The target is a cupin type-2 domain-containing protein from the leotiomyceta fungi, and the sequence used may cover just one domain. Its binding site combined strands and loops rich in aromatic side chains.

Target sequence: MTHPMSGVQGLPTFTRHITTHNADGIAIFETSDPAKSTPSNSSGAGSLAAEPTWSNFPTSAFGLGYATDHMPPDFNGNGDLATFNKYQEQHPGVVIKGGSVFRAVDMAPGATSPMHRTVSIDYGVILEGEIELELDSGEKRLLKRGDMFVQRGTMHKWKNPSESQPARLVVVQLESKELEVEGKGALKEEFRF

Starting nanobody (VHH) sequence: QVQLQESGGGLVQAGGSLRLSCTTSGFSFSNYINSWFRQAPGEEREFVGAISPSGDSTDYADSVKGRFTISRDNAKNTFYLQMNSLKTEDTAVYYCARFPLVGMPDDAIVWGQGTQVTVSS

The predicted pose of the binder on its target:
């Protein structure tokens, strides 16, 4: 179901680091992945960084970085960590209503998405390789390593156009209000298969 | 490993209705596009319809629009195909499938075993 590493070949490993607080309110690193956690103990002792929690497919992989079921999150009682732990067992959809999703997407050469829209604002960066972003206007941009993107609920399609090189993006997705378009009504979630 | 299991097929008269079910195991149901395909004897497998991970977006082949409805129940890890106003040309083996939000068109699709639907005149 989930995996400790991306199944897309040729991309560097990387780690997810989560911070928390000790009982005195002092910032510390979370000593283990919450889904696999033992209780936090002294800072640094036994602490290991972990990769995102991966869902692997033959030509893509989705790495869960974090997720919340509401915004703003409430850190009291570590409720957000408990929620993230549940999502690591059963990954969230693309957008959590009222919440947030932080995700890596790995794309083998030639991998593509459907043309689709989510009712969200998406903040992201290309971390590795290059990824083509196509909009329903027919416009296309090749986004390169280090490029930022902001998608404001737009109908789009992702493609790795390389025949040989893998690519990686990371994105945070937050629910938006629906955009109303005169003569068409609200632009809702849509996937064009 | 993830498994898909179809049920609900059978023999029905033209004009009748059937509801097919597809149950998934492996508990990552909400991360996939779920779809129905069908294959008539001697034909290629054809797309029937799909439903988005949230259930809020559906799409259908023109040949079934207005007659077939896809829905999902994420709590039961099940999605459905309600088939109304059935025609003899709807006779086929129906397959449920799922595929990742990103991939190649022909890979990573998990297929069920299929369930036979036969529409008699």
């Amino acid at each position: 179901m989930t995996h400790p590493m991306s199944g897309v070949q040729g991309l560097p490993t990387f780690t997810r680091h989560i911070t928390t607080h000790n009982a005195d309110g002092i910032a510390i690193f979370e000593t283990s992945d919450p889904a696999k956690s033992t209780p936090s103990n002294s800072s640094g002792a036994g602490s290991l960084a972990a990769e995102p929690t991966w869902s692997n497919f033959p030509t893509s992989a989705f790495g869960l970085g974090y997720a919340t079921d509401h915004m703003p999150p409430d850190f009291n009682g570590n409720g957000d960590l408990a929620t993230f732990n549940k999502y690591q067992e059963q990954h969230p959809g693309v957008v959590i209503k009222g919440g947030s999703v932080f995700r890596a997407v790995d794309m083998a050469p030639g991998a593509t998405s459907p043309m689709h829209r989510t009712v969200s604002i998406d903040y992201g960066v290309i971390l590795e390789g290059e990824i083509e972003l196509e909009l329903d206007s027919g416009e296309k941009r090749l986004l390169k390593r280090g490029d930022m993107f902001v998608q404001r609920g737009t109908m789009h399609k992702w493609k790795n156009p390389s025949e040989s090189q893998p690519a990686r993006l990371v994105v945070v997705q937050l629910e938006s209000k629906e955009l109303e378009v005169e003569g068409k009504g609200a632009l809702k979630e849509e996937f064009r298969f | 490993q993830v498994q898909l299991q179809e049920s609900g097929g059978g023999l029905v008269q033209a004009g009748g209705s059937l509801r097919l079910s597809c149950t998934t195991s492996g508990f990552s149901f909400s991360n996939y596009i779920n779809s129905w395909f069908r294959q008539a004897p001697g034909e290629e497998r054809e797309f029937v319809g799909a439903i988005s991970p949230s259930g809020d977006s559906t799409d259908y082949a023109d040949s079934v629009k207005g007659r077939f409805t896809i829905s999902r129940d994420n709590a039961k890890n099940t999605f459905y195909l309600q088939m109304n106003s059935l025609k003899t040309e709807d006779t086929a083996v129906y397959y449920c499938a799922r595929f990742p939000l990103v991939g190649m068109p022909d890979d990573a699709i998990v297929w069920g075993q299929g369930t036979q639907v036969t529409v008699s005149s």

Initially, the binder's CDR1 loop met target F57 and H91, CDR2 lay along target E189 to F193, and CDR3 reached target T59, F62 and T112. All structures and binding changes described here were computed, not measured. Each trial made replacements in the parent sequence, meaning the best binder up to that point.

## Trial 1: Positions 28, 30 and 109

S28N, S30R and I109L together were predicted to weaken binding. Both CDR1 serines had only grazed target H91, and binder I109 had no stable contact. The variant could not be placed reliably, and these sparse contacts did not explain the loss.

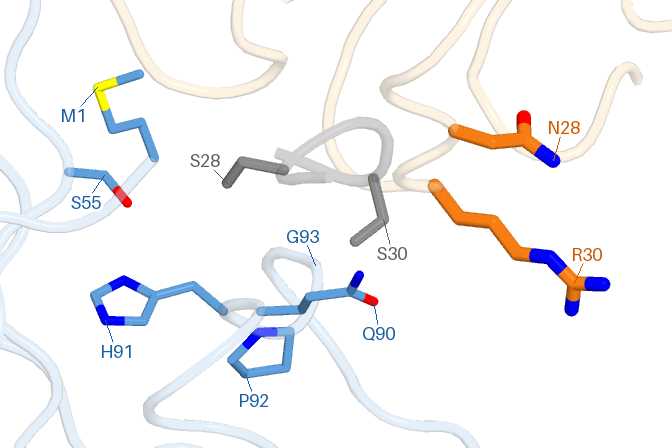
S30R and S28N near target Q90, H91 and P92, with old side chains gray, new ones orange and target residues blue. Only one of the repeated predictions is pictured each time, with dashes for its possible hydrogen bonds; only those that persist from model to model count as bonds in the text.

## Trial 2: Positions 27, 57 and 108

With F27S, S57Y and A108R, predicted binding was reduced. Binder S57 had been the most engaged of the three, resting against target E190 and hydrogen-bonding to the F191 backbone. Tyrosine may have been too bulky there, though no dependable pose showed this.

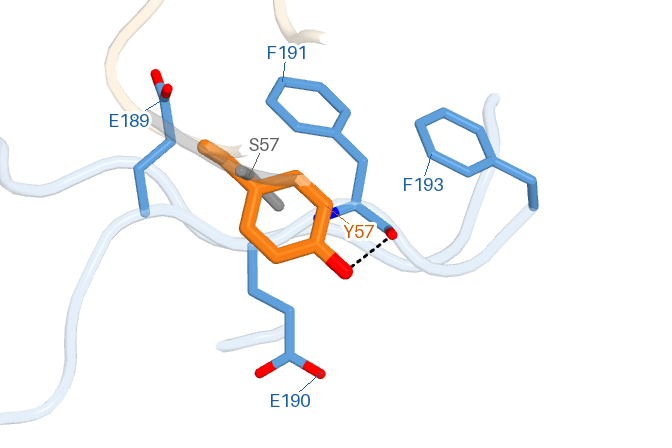
S57Y beside target E189, E190 and F191.

## Trial 3: Positions 26, 53 and 103

G26R, P53L and G103D were predicted to destabilize the complex greatly. Binder P53 had leaned on target F191, while binder G103 shared a backbone hydrogen bond with target T112. Added bulk or charge may have disturbed these close approaches, but the new arrangement was uncertain.

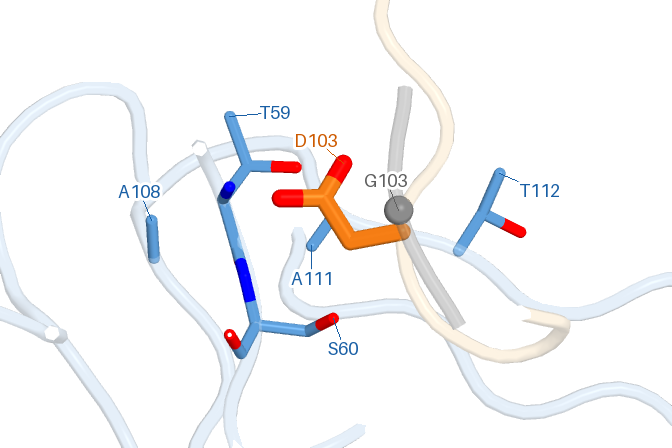
G103D overlaid on the parent pose, near target T59, S60 and T112.

## Trial 4: Positions 28, 104 and 108

The variant carrying S28N, M104G and A108N was predicted to bind more weakly. Binder M104 had contacted target T59 and G110, with its backbone hydrogen-bonded to T59. Glycine could have loosened CDR3, although the variant lacked a trustworthy pose.

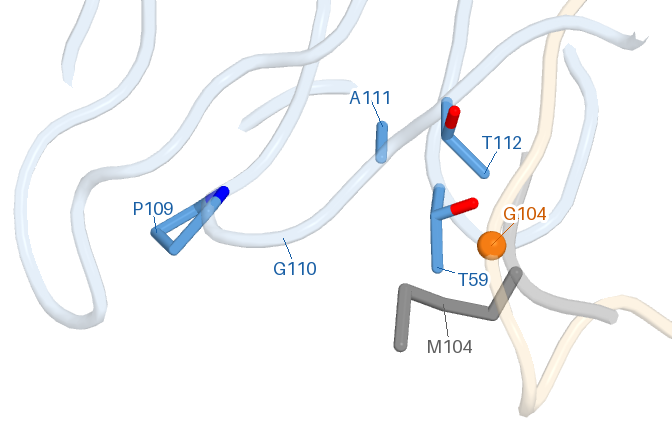
M104G beside target T59 and G110.

## Trial 5: Positions 26, 100 and 102

G26M, P100S and V102S were predicted to be harmful. In CDR3, P100 had sat against target F57, and V102 against target S60, F62 and M107. The new contacts were unresolved, but small polar serines would plausibly cover this largely hydrophobic surface poorly.

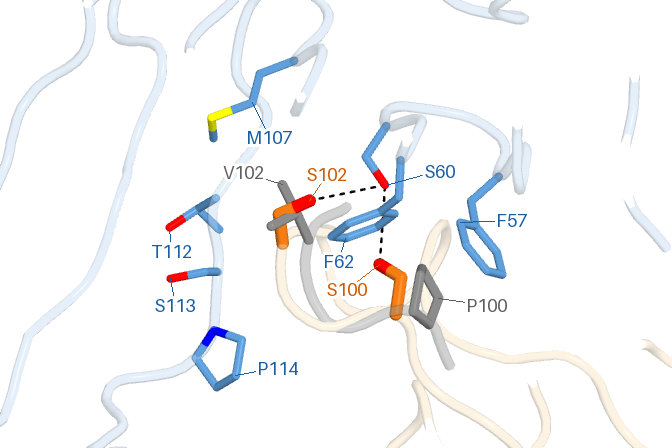
V102S and P100S near target F57, F62 and M107.

## Trial 6: Positions 30, 31 and 99

S30R, N31D and F99R were predicted to strengthen binding, and all entered the parent sequence. Where serine had brushed target H91, R30 lay against target P92 and G93. Binder N31 had engaged only target H91, whereas D31 hydrogen-bonded to target S55 and H91 and touched F57 and F62.

Binder F27 also gained packing, while position 99 still had no steady partner. A better-seated CDR1 was the likely explanation, though no replacement was isolated.

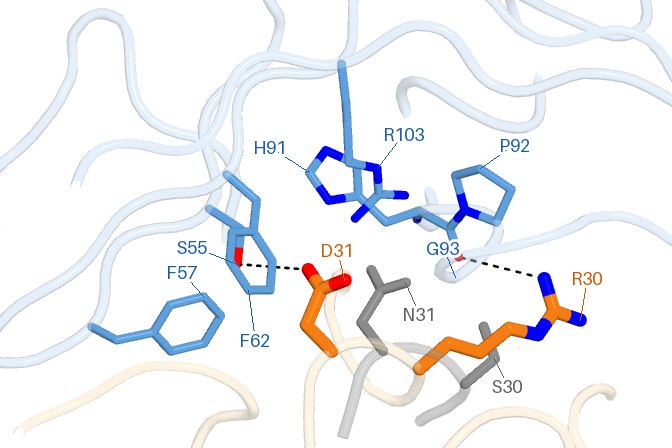
N31D and S30R among target S55, F57, H91 and P92.

## Trial 7: Positions 53, 102 and 103

After P53S, V102L and G103A, predicted binding was sharply reduced. Binder V102 had nestled among target S60, F62, M107 and S113, where the longer leucine may have fitted badly. Losing the proline against target F191 could also have mattered, and no reliable pose distinguished these possibilities.

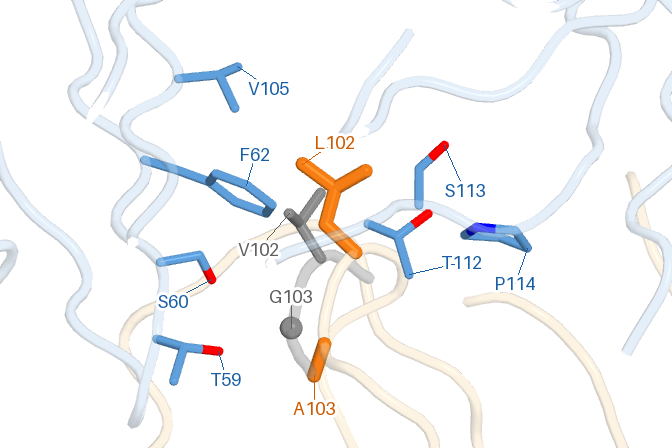
V102L and G103A overlaid on the parent pose, near target F62, T112 and S113.

## Trial 8: Positions 27, 52 and 100

F27M, S52Y and P100A were predicted to weaken binding greatly. Binder F27 had spanned a patch including target M1, S55 and H91, but in the shifted pose M27 merely skimmed target N56. Binder Y52 exchanged serine's hydrogen bond to target E189 for one to the F191 backbone, and binder A100 still met target F57. New packing elsewhere apparently could not offset the loosened CDR1.

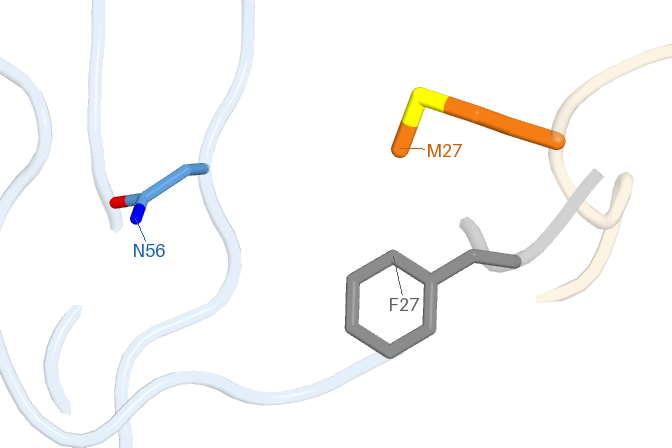
F27M near target N56, with the parent binder overlaid on the variant's pose.

## Trial 9: Position 104

M104A alone was predicted to be helpful and was carried forward. Alanine kept the backbone hydrogen bond and packing with target T59 but gave up target G110. Elsewhere, binder S57 gained packing with target F191, and binder F27 lost some. The long side chain seemed dispensable, though the contacts did not clearly explain the gain.

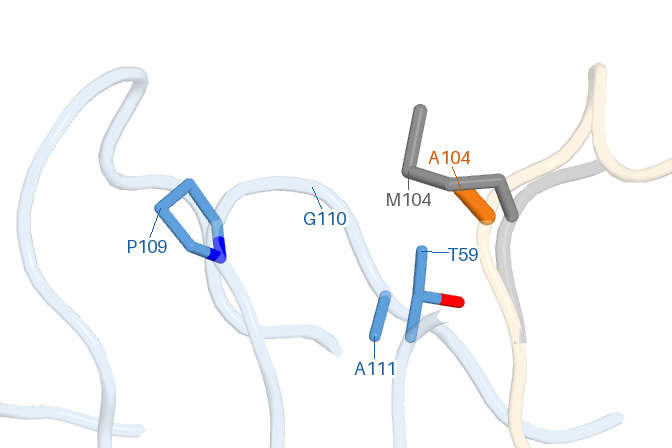
M104A beside target T59 and G110.

## Trial 10: Positions 102 and 104

V102H with A104E was predicted to destabilize the complex severely. No convincing pose emerged. Histidine may have been too large and polar for valine's place against target F62 and M107, while glutamate brought a charge to the contact with target T59.

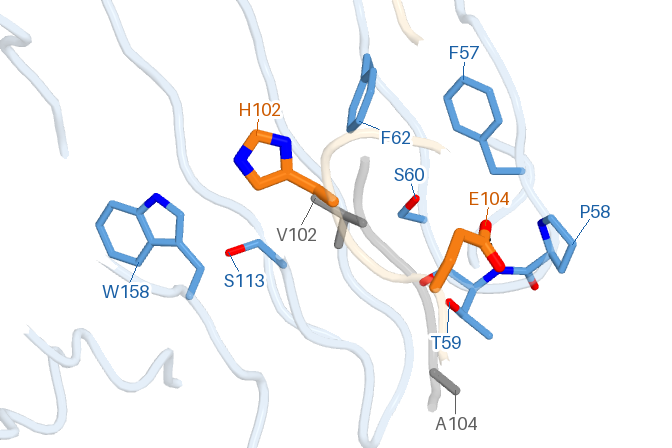
V102H and A104E near target T59, S60 and F62.

## Trial 11: Positions 28 and 103

With S28N and G103A, the nanobody was predicted to bind more tightly, and both were kept. Binder N28 formed a hydrogen bond to target S55, which the shorter serine had hardly reached. Binder A103 preserved the backbone bond to target T112, and binder F27 picked up target M1 and T2. Both replacements had appeared in losing combinations, so a group's result need not apply to each member.

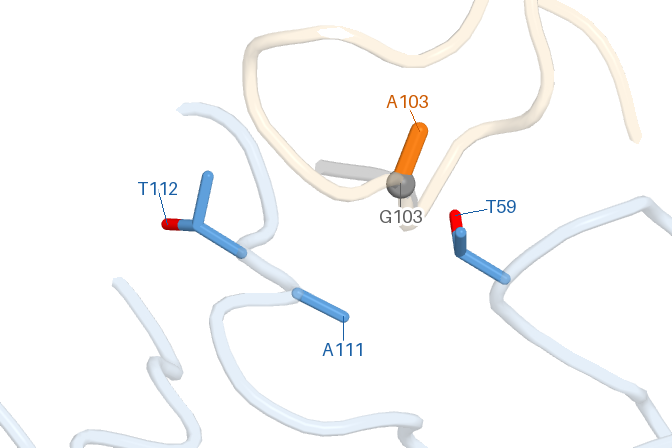
G103A beside target T59, A111 and T112.

## Trial 12: Position 52

S52N by itself was predicted to be very harmful. This CDR2 serine had hydrogen-bonded to target E189 while lying against F191. Asparagine's placement was uncertain, but the result suggested that only a compact polar group suited this space, consistent with the earlier tyrosine variant.

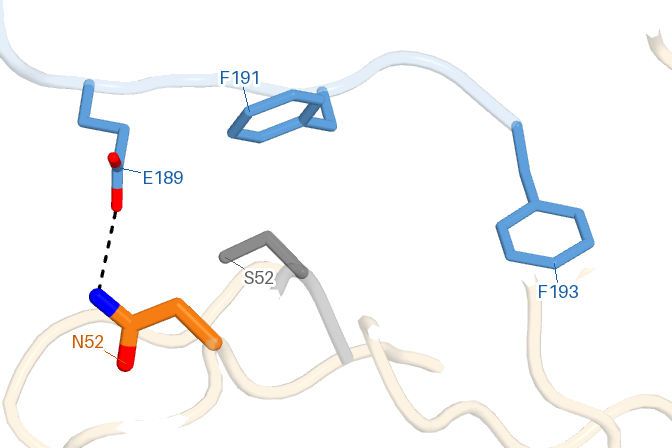
S52N beside target E189, F191 and F193.

## Trial 13: Positions 30 and 102

R30G and V102L were predicted to weaken binding substantially. Glycine retained only faint contact with target P92 and G93. As the binder shifted, L102 met target F62, V94 and H116 and lost valine's backbone bond to target S60. Binder F27 lost packing too, so the disruption spread beyond the replaced residues.

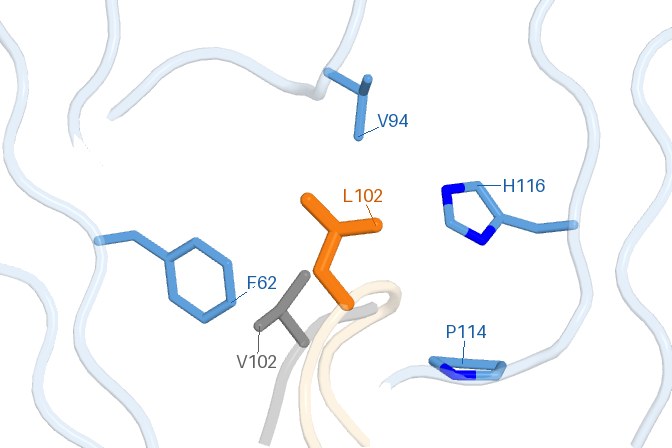
V102L near target F62, V94 and H116, with the parent binder overlaid on the variant's pose.

## Trial 14: Positions 52, 56 and 102

Combining S52N, D56S and V102L left predicted binding greatly reduced. Replacing binder D56 removed a possible repulsion from target E189, but also a salt bridge to target K97. The pose was undetermined, and S52N alone could have accounted for the loss.

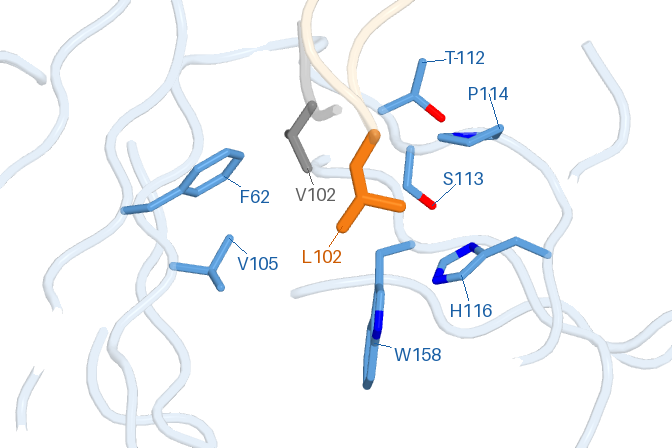
V102L overlaid on the parent pose, near target F62, S113 and P114.

## Trial 15: Positions 26, 30 and 32

G26S, R30Q and Y32N were predicted to stabilize the complex and joined the parent sequence. Each kept its predecessor's contacts: S26 faintly with target Q90, Q30 with target P92 and G93, and N32 with target F57. Binder N28 newly reached target F57, perhaps because CDR1 settled closer without the tyrosine ring.

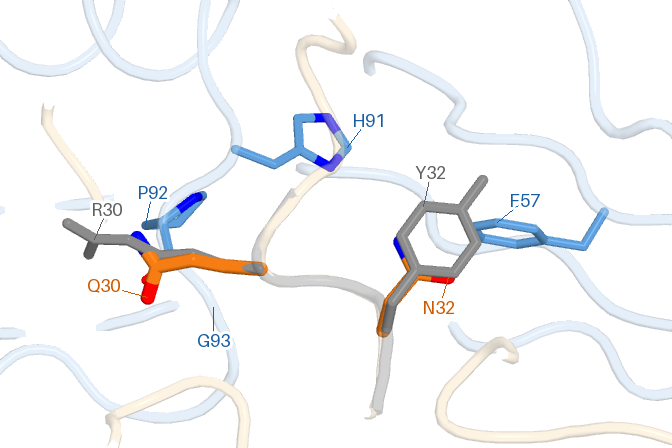
R30Q and Y32N near target F57, P92 and G93.

## Trial 16: Positions 31, 101 and 107

The D31T, L101D and D107S variant was predicted to bind far more weakly. In the parent sequence, D31 had a salt bridge to target R103, L101 covered target F62 and F191, and D107 hydrogen-bonded to target T59. No firm pose was found, but losing the bridge and putting a carboxylate against aromatic rings were both plausible costs.

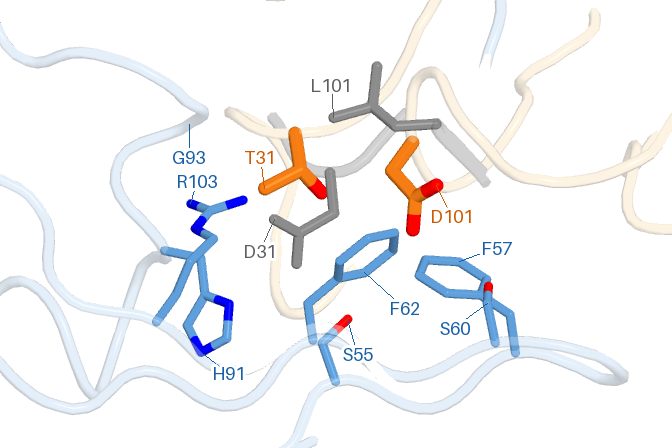
D31T and L101D overlaid on the parent pose, near target F62, H91 and R103.

## Trial 17: Positions 28, 32 and 103

N28T, N32Y and A103G were predicted to weaken binding. Threonine lost asparagine's hydrogen bond to target S55. The two reversions kept their contacts with target F57 and T112, but binder V102 no longer touched target A111 and T112. Either loss could have contributed.

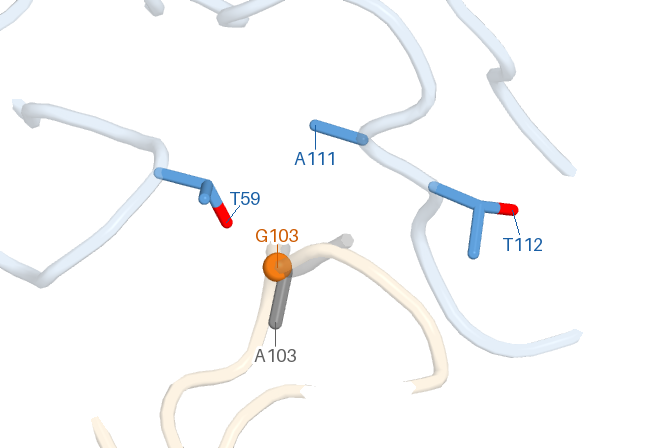
A103G beside target T59, A111 and T112.

## What the predictions favored

The best design came from trial 15 and was predicted to bind far more tightly than the start, with a confidently modelled interface. It carried G26S, S28N, S30Q, N31D, Y32N, F99R, G103A and M104A.

Final sequence: QVQLQESGGGLVQAGGSLRLSCTTSSFNFQDNINSWFRQAPGEEREFVGAISPSGDSTDYADSVKGRFTISRDNAKNTFYLQMNSLKTEDTAVYYCARRPLVAAPDDAIVWGQGTQVTVSS

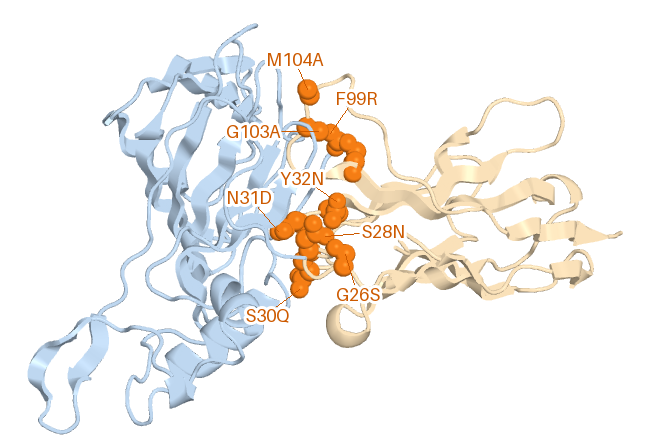
The final complex, with the target pale blue, the binder pale orange and side chains that differ from the start as orange spheres.

In CDR1, the predictions favored an aromatic F27 against target M1 and H91, an N28 amide bonding to target S55, and an acidic D31 near target R103. These preferences came from grouped replacements, so their individual weights remained uncertain. In CDR2, they favored a small hydroxyl at position 52, beside target E189 and F191.

In CDR3, they favored hydrophobic P100, L101 and V102 over the target's phenylalanines, followed by alanines whose backbones bonded to target T112 and T59. The clearest replacement to avoid was S52N. Every combination that replaced binder F27, P53, P100 or V102, or put an acid at binder position 101, 103 or 104, was also predicted to bind more weakly.